The target is the JAB domain-containing protein.

Target sequence: MKLIDTPIKLNFLKLITRLSLLNNCEICGLGVKNSLFFLKNIAPDKKTGFLVDPIDYFGIFNKSKIDFCFHSHPEGSCNPSSMDIEMSQNALIDFLIFSVRDKKFSLYNPVREETIYFSI

Starting binder sequence: DEELNRRIKDFLKFFLSQFLYQVEKKGLSVDTAIKIIKRLIEAVEEAGKMRPKLRKYIEIAIELLKKLLEMLELREGKKPPDKPRLKLRRR

In silico complex, binder last:
């Protein structure tokens, strides 16, 4: 276990890990202060991409400040793609990525433009 | 209110960049994107009715979504429409 200071609650990380391991496809969702929302992935190719249903996103966005967006990579590393970085920077929210293959997380912070890597 | 405007812009930037990427790189059909944007416009309009304080920002959001919809419809219009034909698939 890596001893790292992350702003994301351990129970959120454990739940994301469990649900990702139970899925063959990318899962995705949003973190808000004290809540974790698993949202429908409506991408046409869910094994290699995610697209959050914008109705679900808007419903949470309309009520709350979103702290992070998360998604899983079933077969790839947790490195943020250029698109992940662009979306994070556009929304000014952290992107949390879990690699099912490697059982590792990355967290990209768009304000500091830094990625940290960790495991639980 | 300036924070609310920024939040609306951030929401639109996140959504628009993801949709364009999915259409261009990941196989999201233009027709499906159009249907989703139309549903989102309806949801945003309904939220504006329920939250008058956000109405100004909702109107801006709807205008931008309608511009995206117009862009997507032009892309779809480069494929032959399913008109009867006047027959002319070769117009």
């Amino acid at each position: 276990m890596k001893l790292i200071d992350t702003p994301i609650k351990l129970n959120f990380l454990k739940l994301i890990t469990r649900l990702s391991l139970l899925n063959n496809c990318e899962i995705c969702g949003l973190g808000v202060k004290n809540s974790l929302f698993f949202l429908k992935n409506i991408a046409p190719d869910k094994k290699t991409g995610f697209l959050v249903d914008p109705i679900d996103y808007f419903g949470i966005f309309n009520k709350s400040k979103i702290d992070f967006c998360f998604h899983s990579h079933p077969e790839g590393s947790c490195n943020p793609s250029s698109m992940d970085i662009e979306m994070s920077q556009n929304a000014l929210i952290d992107f949390l990525i879990f690699s099912v293959r490697d059982k590792k997380f990355s967290l990209y912070n768009p304000v500091r433009e830094e990625t940290i890597y960790f495991s639980i | 209110d300036e924070e609310l405007n920024r939040r609306i812009k951030d929401f639109l930037k996140f959504f628009l960049s993801q949709f364009l990427y999915q259409v261009e790189k990941k196989g999201l059909s233009v027709d499906t994107a159009i249907k989703i944007i139309k549903r989102l416009i309806e949801a945003v309009e309904e939220a504006g009715k329920m939250r008058p304080k956000l109405r100004k920002y909702i109107e801006i959001a709807i205008e931008l979504l309608k511009k995206l919809l117009e862009m997507l419809e032009l892309r779809e219009g480069k494929k032959p429409p399913d008109k009867p034909r006047l027959k002319l698939r070769r117009r």

Nothing here was measured experimentally; the structures and the effects on binding are all computational predictions.

## Mutant 1

Phe14Tyr/Leu40Gln/Ala43Glu is predicted to diminish binding greatly, so the starting design remains the reference. In that design, binder Phe14 nestles among target Tyr57, Met87, Ala91 and Phe95, binder Leu40 rests on target Pro54 and Ile55, and binder Ala43 grazes target Ile55 and Phe58. The mutant cannot be placed reliably on the target, so its contacts are unknown. All three changes bring polar groups to largely nonpolar surfaces, which is probably costly, but their effects cannot be separated.

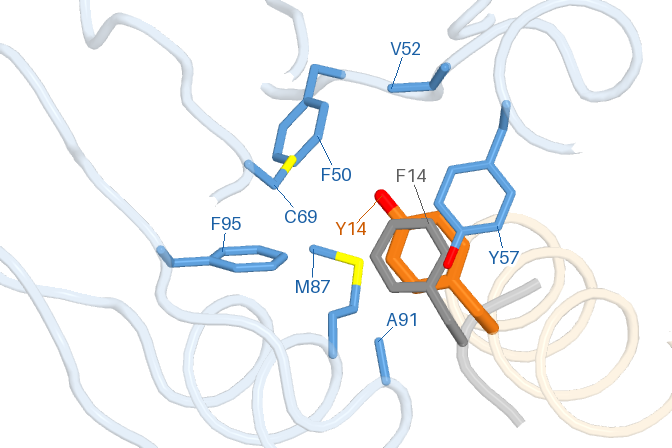
Phe14Tyr, with the old side chain in gray, the new one in orange, and target residues including Tyr57, Met87 and Phe95 in blue. In every panel, a dashed line is a polar contact in that particular model; the discussion ignores those that don't recur across predictions.

## Mutant 2

For Asp10Val/Ser17Leu/Gln22Ala, the predicted effect is negative. Binder position 17 trades a hydrogen bond with target Asn90 for packing against target Met83, Glu86 and Met87, while binder Val10 keeps the contact with target Ala91. Binder positions 18 and 22 both lose their hydrogen bonds to the target Phe50 backbone, and binder Lys26 loses one to target Thr48. The added packing may not repay these polar losses.

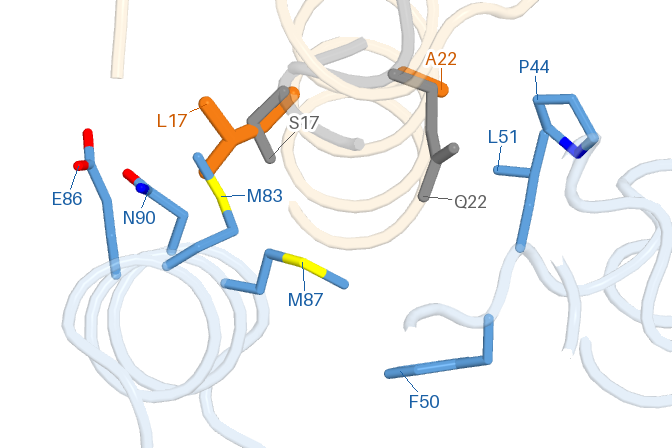
Ser17Leu and Gln22Ala, with target Phe50, Leu51, Met83, Glu86, Met87 and Asn90.

## Mutant 3

Leu28Met is predicted to boost binding, and this mutant becomes the reference. Both side chains reach from a binder loop to target Pro44. Elsewhere, binder Phe11, Phe15 and Thr32 gain contacts with target Pro54, Leu51 and Pro44, respectively, while binder Phe11, Phe14 and Phe19 part from target Phe61, Tyr57 and Leu51. The more flexible methionine may let the binder settle differently, although the contacts offer no clear cause for the gain.

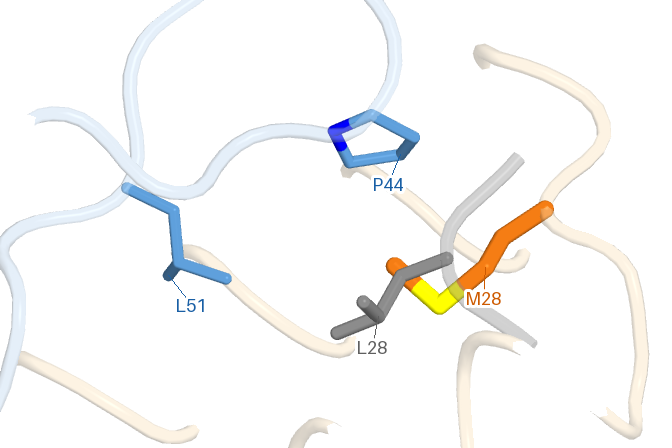
Leu28Met beside target Pro44 and Leu51.

## Mutant 4

With Arg51Ser, the predicted effect is neutral, and the change is not kept. Binder Arg51, in a loop, touches target Asn62 and hydrogen-bonds to it, whereas the short serine makes no lasting contact with the target. This interaction therefore appears to contribute little.

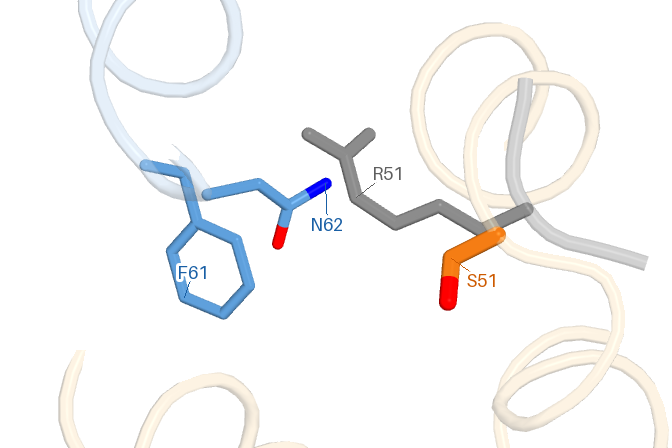
Arg51Ser near target Phe61 and Asn62.

## Mutant 5

The Arg7Leu mutant is expected to be a weaker binder than the reference. Arg7, in the binder's first helix, lies against target Phe61 and hydrogen-bonds to its backbone. Leucine preserves the packing, but its side chain has no hydrogen-bond donor, which suggests that nonpolar contact alone is not enough here.

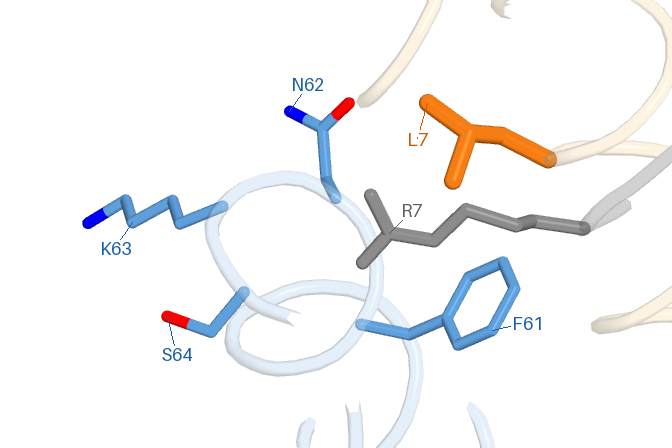
Arg7Leu with target Phe61, Asn62, Lys63 and Ser64.

## Mutant 6

Phe15Met is predicted to diminish binding. In the first helix, binder Phe15 touches target Leu51 and Pro54, while methionine touches target Pro54 and Tyr57. Neighboring aromatic contacts shift, binder Thr32 leaves target Pro44, and binder Gln18 loses its hydrogen bond to the target Phe50 backbone. Since methionine still makes nonpolar contacts, the cost may lie in these indirect losses.

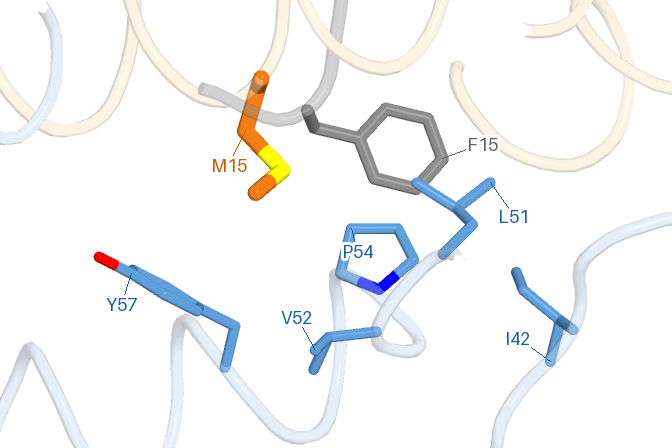
Phe15Met among target Leu51, Val52, Pro54 and Tyr57.

## Mutant 7

Gln22Tyr/Ile36Phe/Ala47Leu has a strongly negative predicted effect. Binder Gln22 only brushes the target in the reference, whereas Tyr22 spreads across target Ala43, Pro44, Gly49, Phe50 and Leu51 and hydrogen-bonds to the Phe50 backbone. Binder Phe36 keeps target Leu51 and adds Pro54, and binder Leu47 stays on target Phe58. These richer contacts do not explain the result. Enlarging three side chains at once may strain the fit or the binder's own fold.

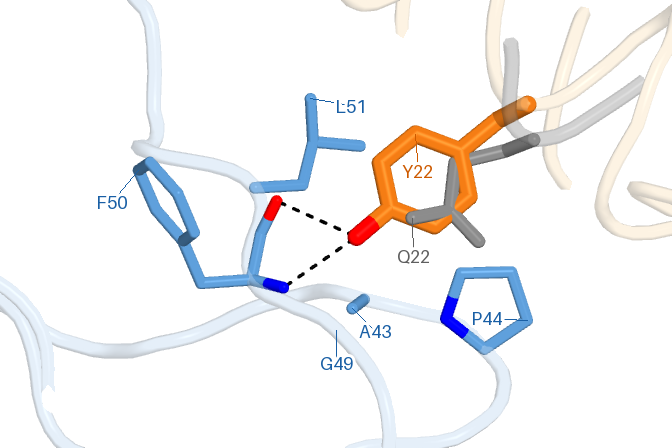
Gln22Tyr with target Ala43, Pro44, Gly49, Phe50 and Leu51.

## Mutant 8

Combining Phe15Met/Arg39Phe/Ala47Arg is expected to give a much weaker binder. No trustworthy model of the complex emerges, so only the old contacts can guide an explanation. Binder Arg39 forms a salt bridge with target Asp53, which phenylalanine cannot do, and binder Ala47 sits against target Phe58, where a long, charged side chain may fit poorly. Phe15Met, already unfavorable alone, could add to the damage.

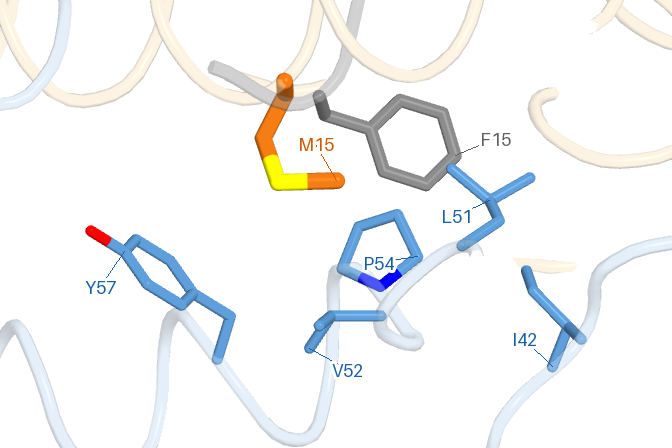
Phe15Met with target Ile42, Leu51, Val52, Pro54 and Tyr57.

## Mutant 9

Lys13Leu/Ala43Met is predicted to diminish binding sharply. In the reference, binder Lys13 leans on target Asn90, and Ala43, in the binder's second helix, fits against target Pro54, Ile55 and Phe58. The mutant's position on the target is too uncertain to show new contacts. Methionine may be too large for the alanine's space, but this pair alone cannot tell which change is responsible.

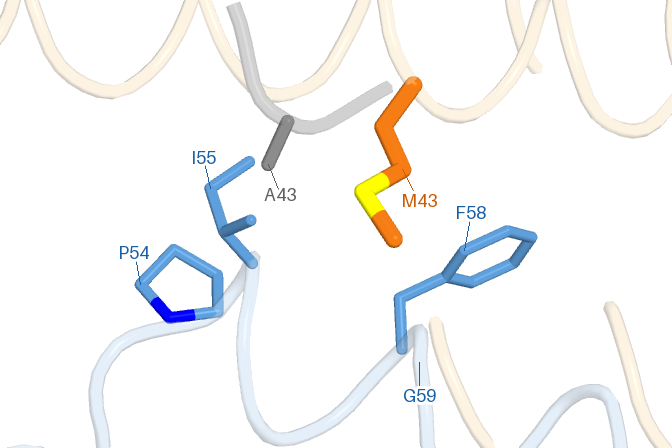
Ala43Met near target Pro54, Ile55, Phe58 and Gly59.

## Mutant 10

For Ala43Met on its own, the predicted effect is strongly negative. Binder Met43 touches only target Ile55, giving up the alanine's contacts with target Pro54 and Phe58. Binder Arg39 also stops packing against target Asp53, and binder Thr32 leaves target Pro44. A larger residue that makes less contact is probably pushing the second helix out of place, and this change would be enough to account for mutant 9.

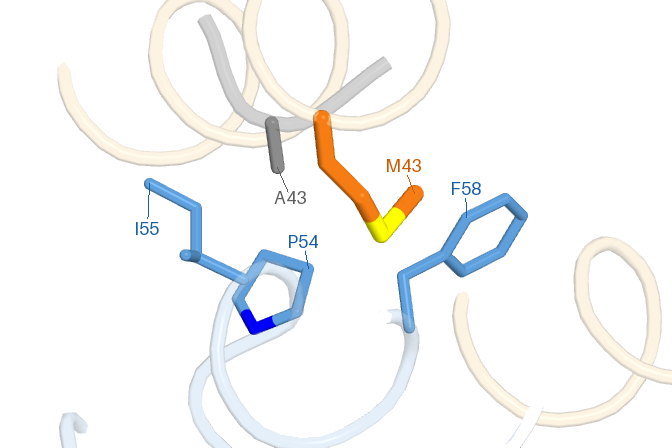
Ala43Met with target Pro54, Ile55 and Phe58.

## Mutant 11

The Leu4Ile/Glu42Ala/Ala43Met mutant is expected to be a far weaker binder. Binder position 4 loses a faint contact with target Phe61, and binder position 42 no longer reaches target Ile55. Binder Met43 again retains only target Ile55. The methionine is the likely main cause, given its effect alone, and the other two changes do not rescue it.

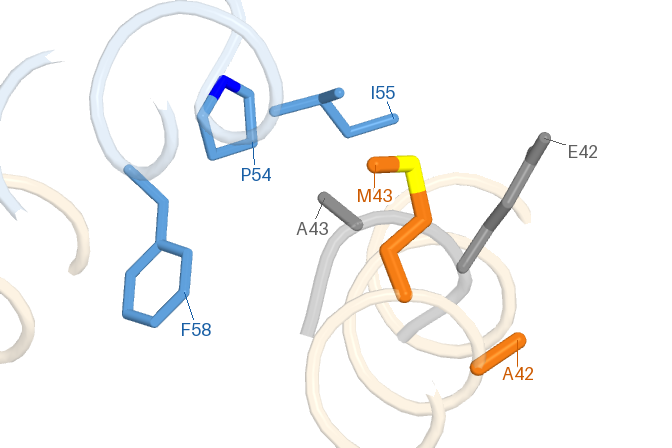
Ala43Met and Glu42Ala beside target Pro54, Ile55 and Phe58.

## Mutant 12

Leu40Gln/Glu42Asp/Arg51Lys is predicted to diminish binding by a wide margin. Binder Gln40 keeps the leucine's contact with target Pro54 and adds Ile55, but it places a polar amide against nonpolar side chains. Binder Asp42 and Lys51 lose touch with target Ile55 and Asn62, respectively, and binder Gln18 loses its hydrogen bond to the target Phe50 backbone. Because position 51 tolerates serine, the changes at 40 and 42 are the likelier causes.

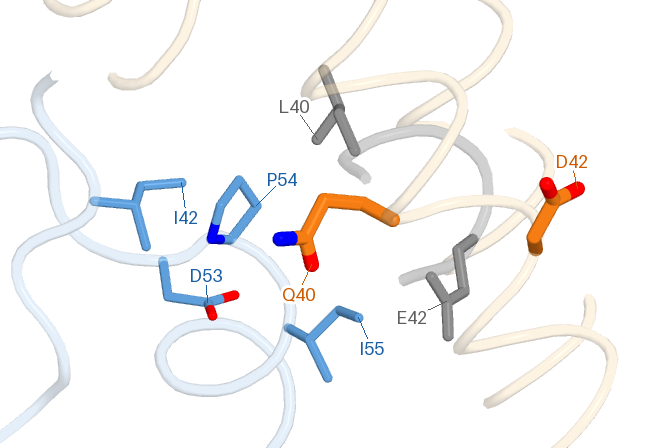
Leu40Gln and Glu42Asp with target Ile42, Asp53, Pro54 and Ile55.

## Mutant 13

With Ala43Ile, the predicted effect is large and negative. The alanine's close fit against target Pro54, Ile55 and Phe58 gives way to a complex that cannot be modelled with confidence. Branched isoleucine and flexible methionine are both hydrophobic and both fare badly, which points to size as the limit at binder position 43.

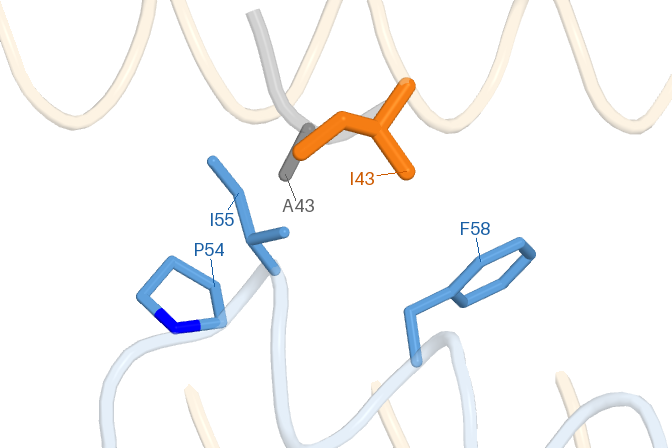
Ala43Ile with target Pro54, Ile55 and Phe58.

## Mutant 14

The Gln18Asn/Glu46Met mutant is expected to be a stronger binder, and both changes pass into the reference. Binder Asn18 keeps the hydrogen bond to the target Phe50 backbone and the contacts with target Leu51 and Met87, and binder Gln22 regains its own bond to that backbone. Binder Met46 grazes target Ile55, where glutamate makes no stable contact. The shorter amide may seat the first helix better, and methionine may suit the nonpolar surroundings, but neither change is tested alone.

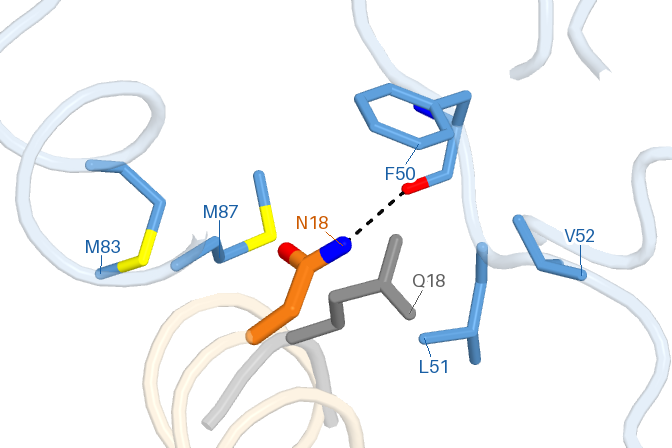
Gln18Asn among target Phe50, Leu51, Val52, Met83 and Met87.

## Mutant 15

Asp10His/Phe15Leu/Gln22Asn is predicted to boost binding, and all three changes are carried forward. Binder Asp10 touches only target Ala91, while histidine also reaches target Asn90 and Leu92 and hydrogen-bonds to the Asn90 backbone. Binder Asn22 keeps the bond to the target Phe50 backbone and adds packing with target Pro44 and Leu51.

Binder Leu15 exchanges target Leu51 for Tyr57 and keeps Pro54, as methionine does in mutant 6, but this time the hydrogen bond from binder position 18 survives. Leucine may help, or it may simply be offset by gains at the other two positions.

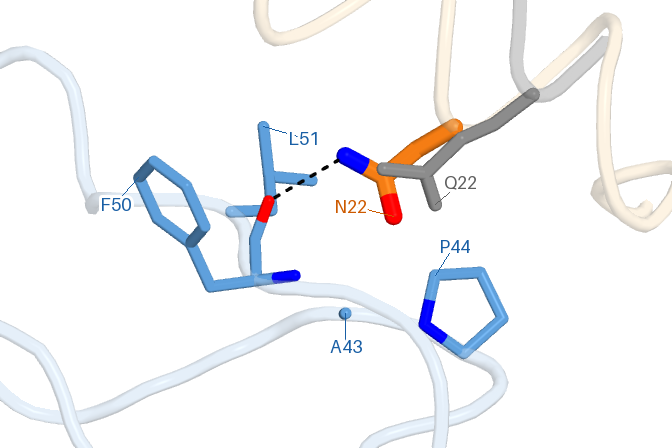
Gln22Asn beside target Ala43, Pro44, Phe50 and Leu51.

## Mutant 16

The predicted effect of Phe14Leu/Tyr21Arg is negative. Binder Leu14 stays against target Tyr57, Met87 and Ala91, swapping target Val52 for Phe95. Binder Arg21 keeps target Met83, exchanges Met87 for Phe50, and forms a salt bridge with target Asp84. That charge pair apparently fails to make up for removing two aromatic rings, though either change could carry the cost.

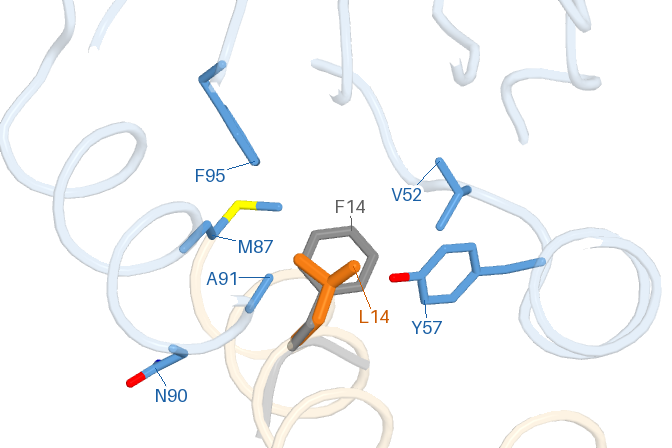
Phe14Leu among target Val52, Tyr57, Met87, Ala91 and Phe95.

## Mutant 17

Glu42Lys is expected to give a stronger binder, which becomes the reference. Both side chains lie against target Ile55 from the second helix, and binder Ile36 gains a contact with target Ile42. Lysine keeps a long aliphatic stem for packing, and its positive charge may be more welcome in the region of target Asp53, although no new salt bridge appears.

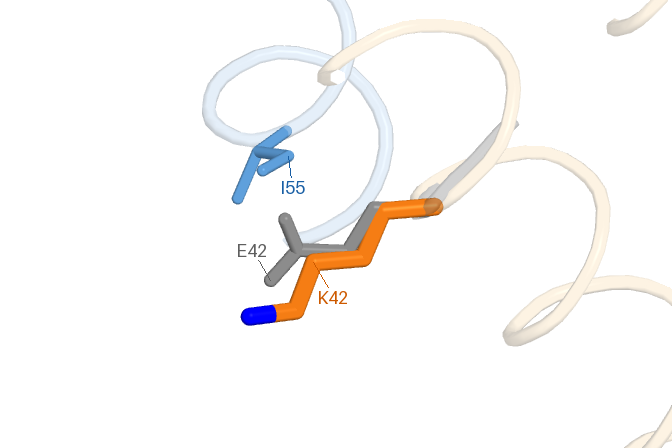
Glu42Lys beside target Ile55.

## Mutant 18

Gly27Tyr is predicted to diminish binding severely. Binder Gly27 sits in the loop between the helices and only skims target Pro44, and the mutant has no dependable placement on the target. Glycine allows backbone angles that other residues resist, so tyrosine may distort the turn, or its ring may simply lack room.

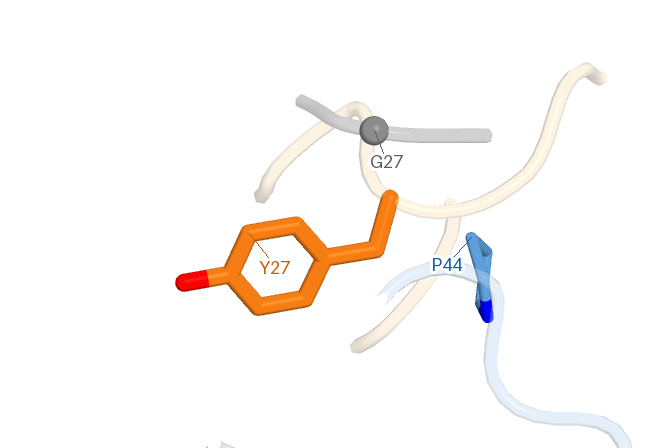
Gly27Tyr near target Pro44.

## What the target favors

The best design is mutant 17, which carries Asp10His/Phe15Leu/Gln18Asn/Gln22Asn/Leu28Met/Glu42Lys/Glu46Met and is expected to be a much stronger binder than the starting design. Its interface is predicted with confidence.

Final binder sequence: DEELNRRIKHFLKFLLSNFLYNVEKKGMSVDTAIKIIKRLIKAVEMAGKMRPKLRKYIEIAIELLKKLLEMLELREGKKPPDKPRLKLRRR

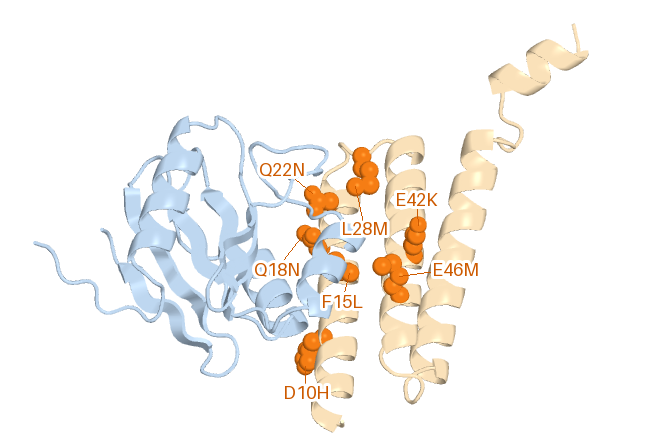
The whole final complex, with the target in pale blue, the binder in pale orange, and side chains that differ from the start as orange spheres.

Along the binder's first helix, the predictions favor a nonpolar face flanked by hydrogen bonds. Binder Ile8, Phe11, Phe14 and Leu15 cover target Pro54, Tyr57, Phe58, Phe61 and Met87, and the aromatic pair at binder positions 14 and 21 is worth keeping. Short amides at binder positions 18 and 22 engage the target Phe50 backbone. Binder Arg7 bonds to the backbone of target Phe61 and Ser64, while binder His10 and Ser17 bond to target Asn90.

In the binder's loop and second helix, the predictions favor glycine at 27, methionine at 28 against target Pro44, and alanine at 43 against target Pro54 and Ile55. Lysine is preferred to glutamate at binder position 42. With less direct evidence, they also support binder Arg39 paired with target Asp53, binder Leu40 on target Pro54, and binder Met46 and Ala47 on target Phe58. Binder Arg51 appears dispensable.

The predictions argue most clearly against bulk at binder positions 27 and 43. They also discourage polar side chains at binder position 40, tested only in combinations, and changes that sacrifice hydrogen bonds to the target backbone. Extra contact from larger residues does not by itself predict stronger binding.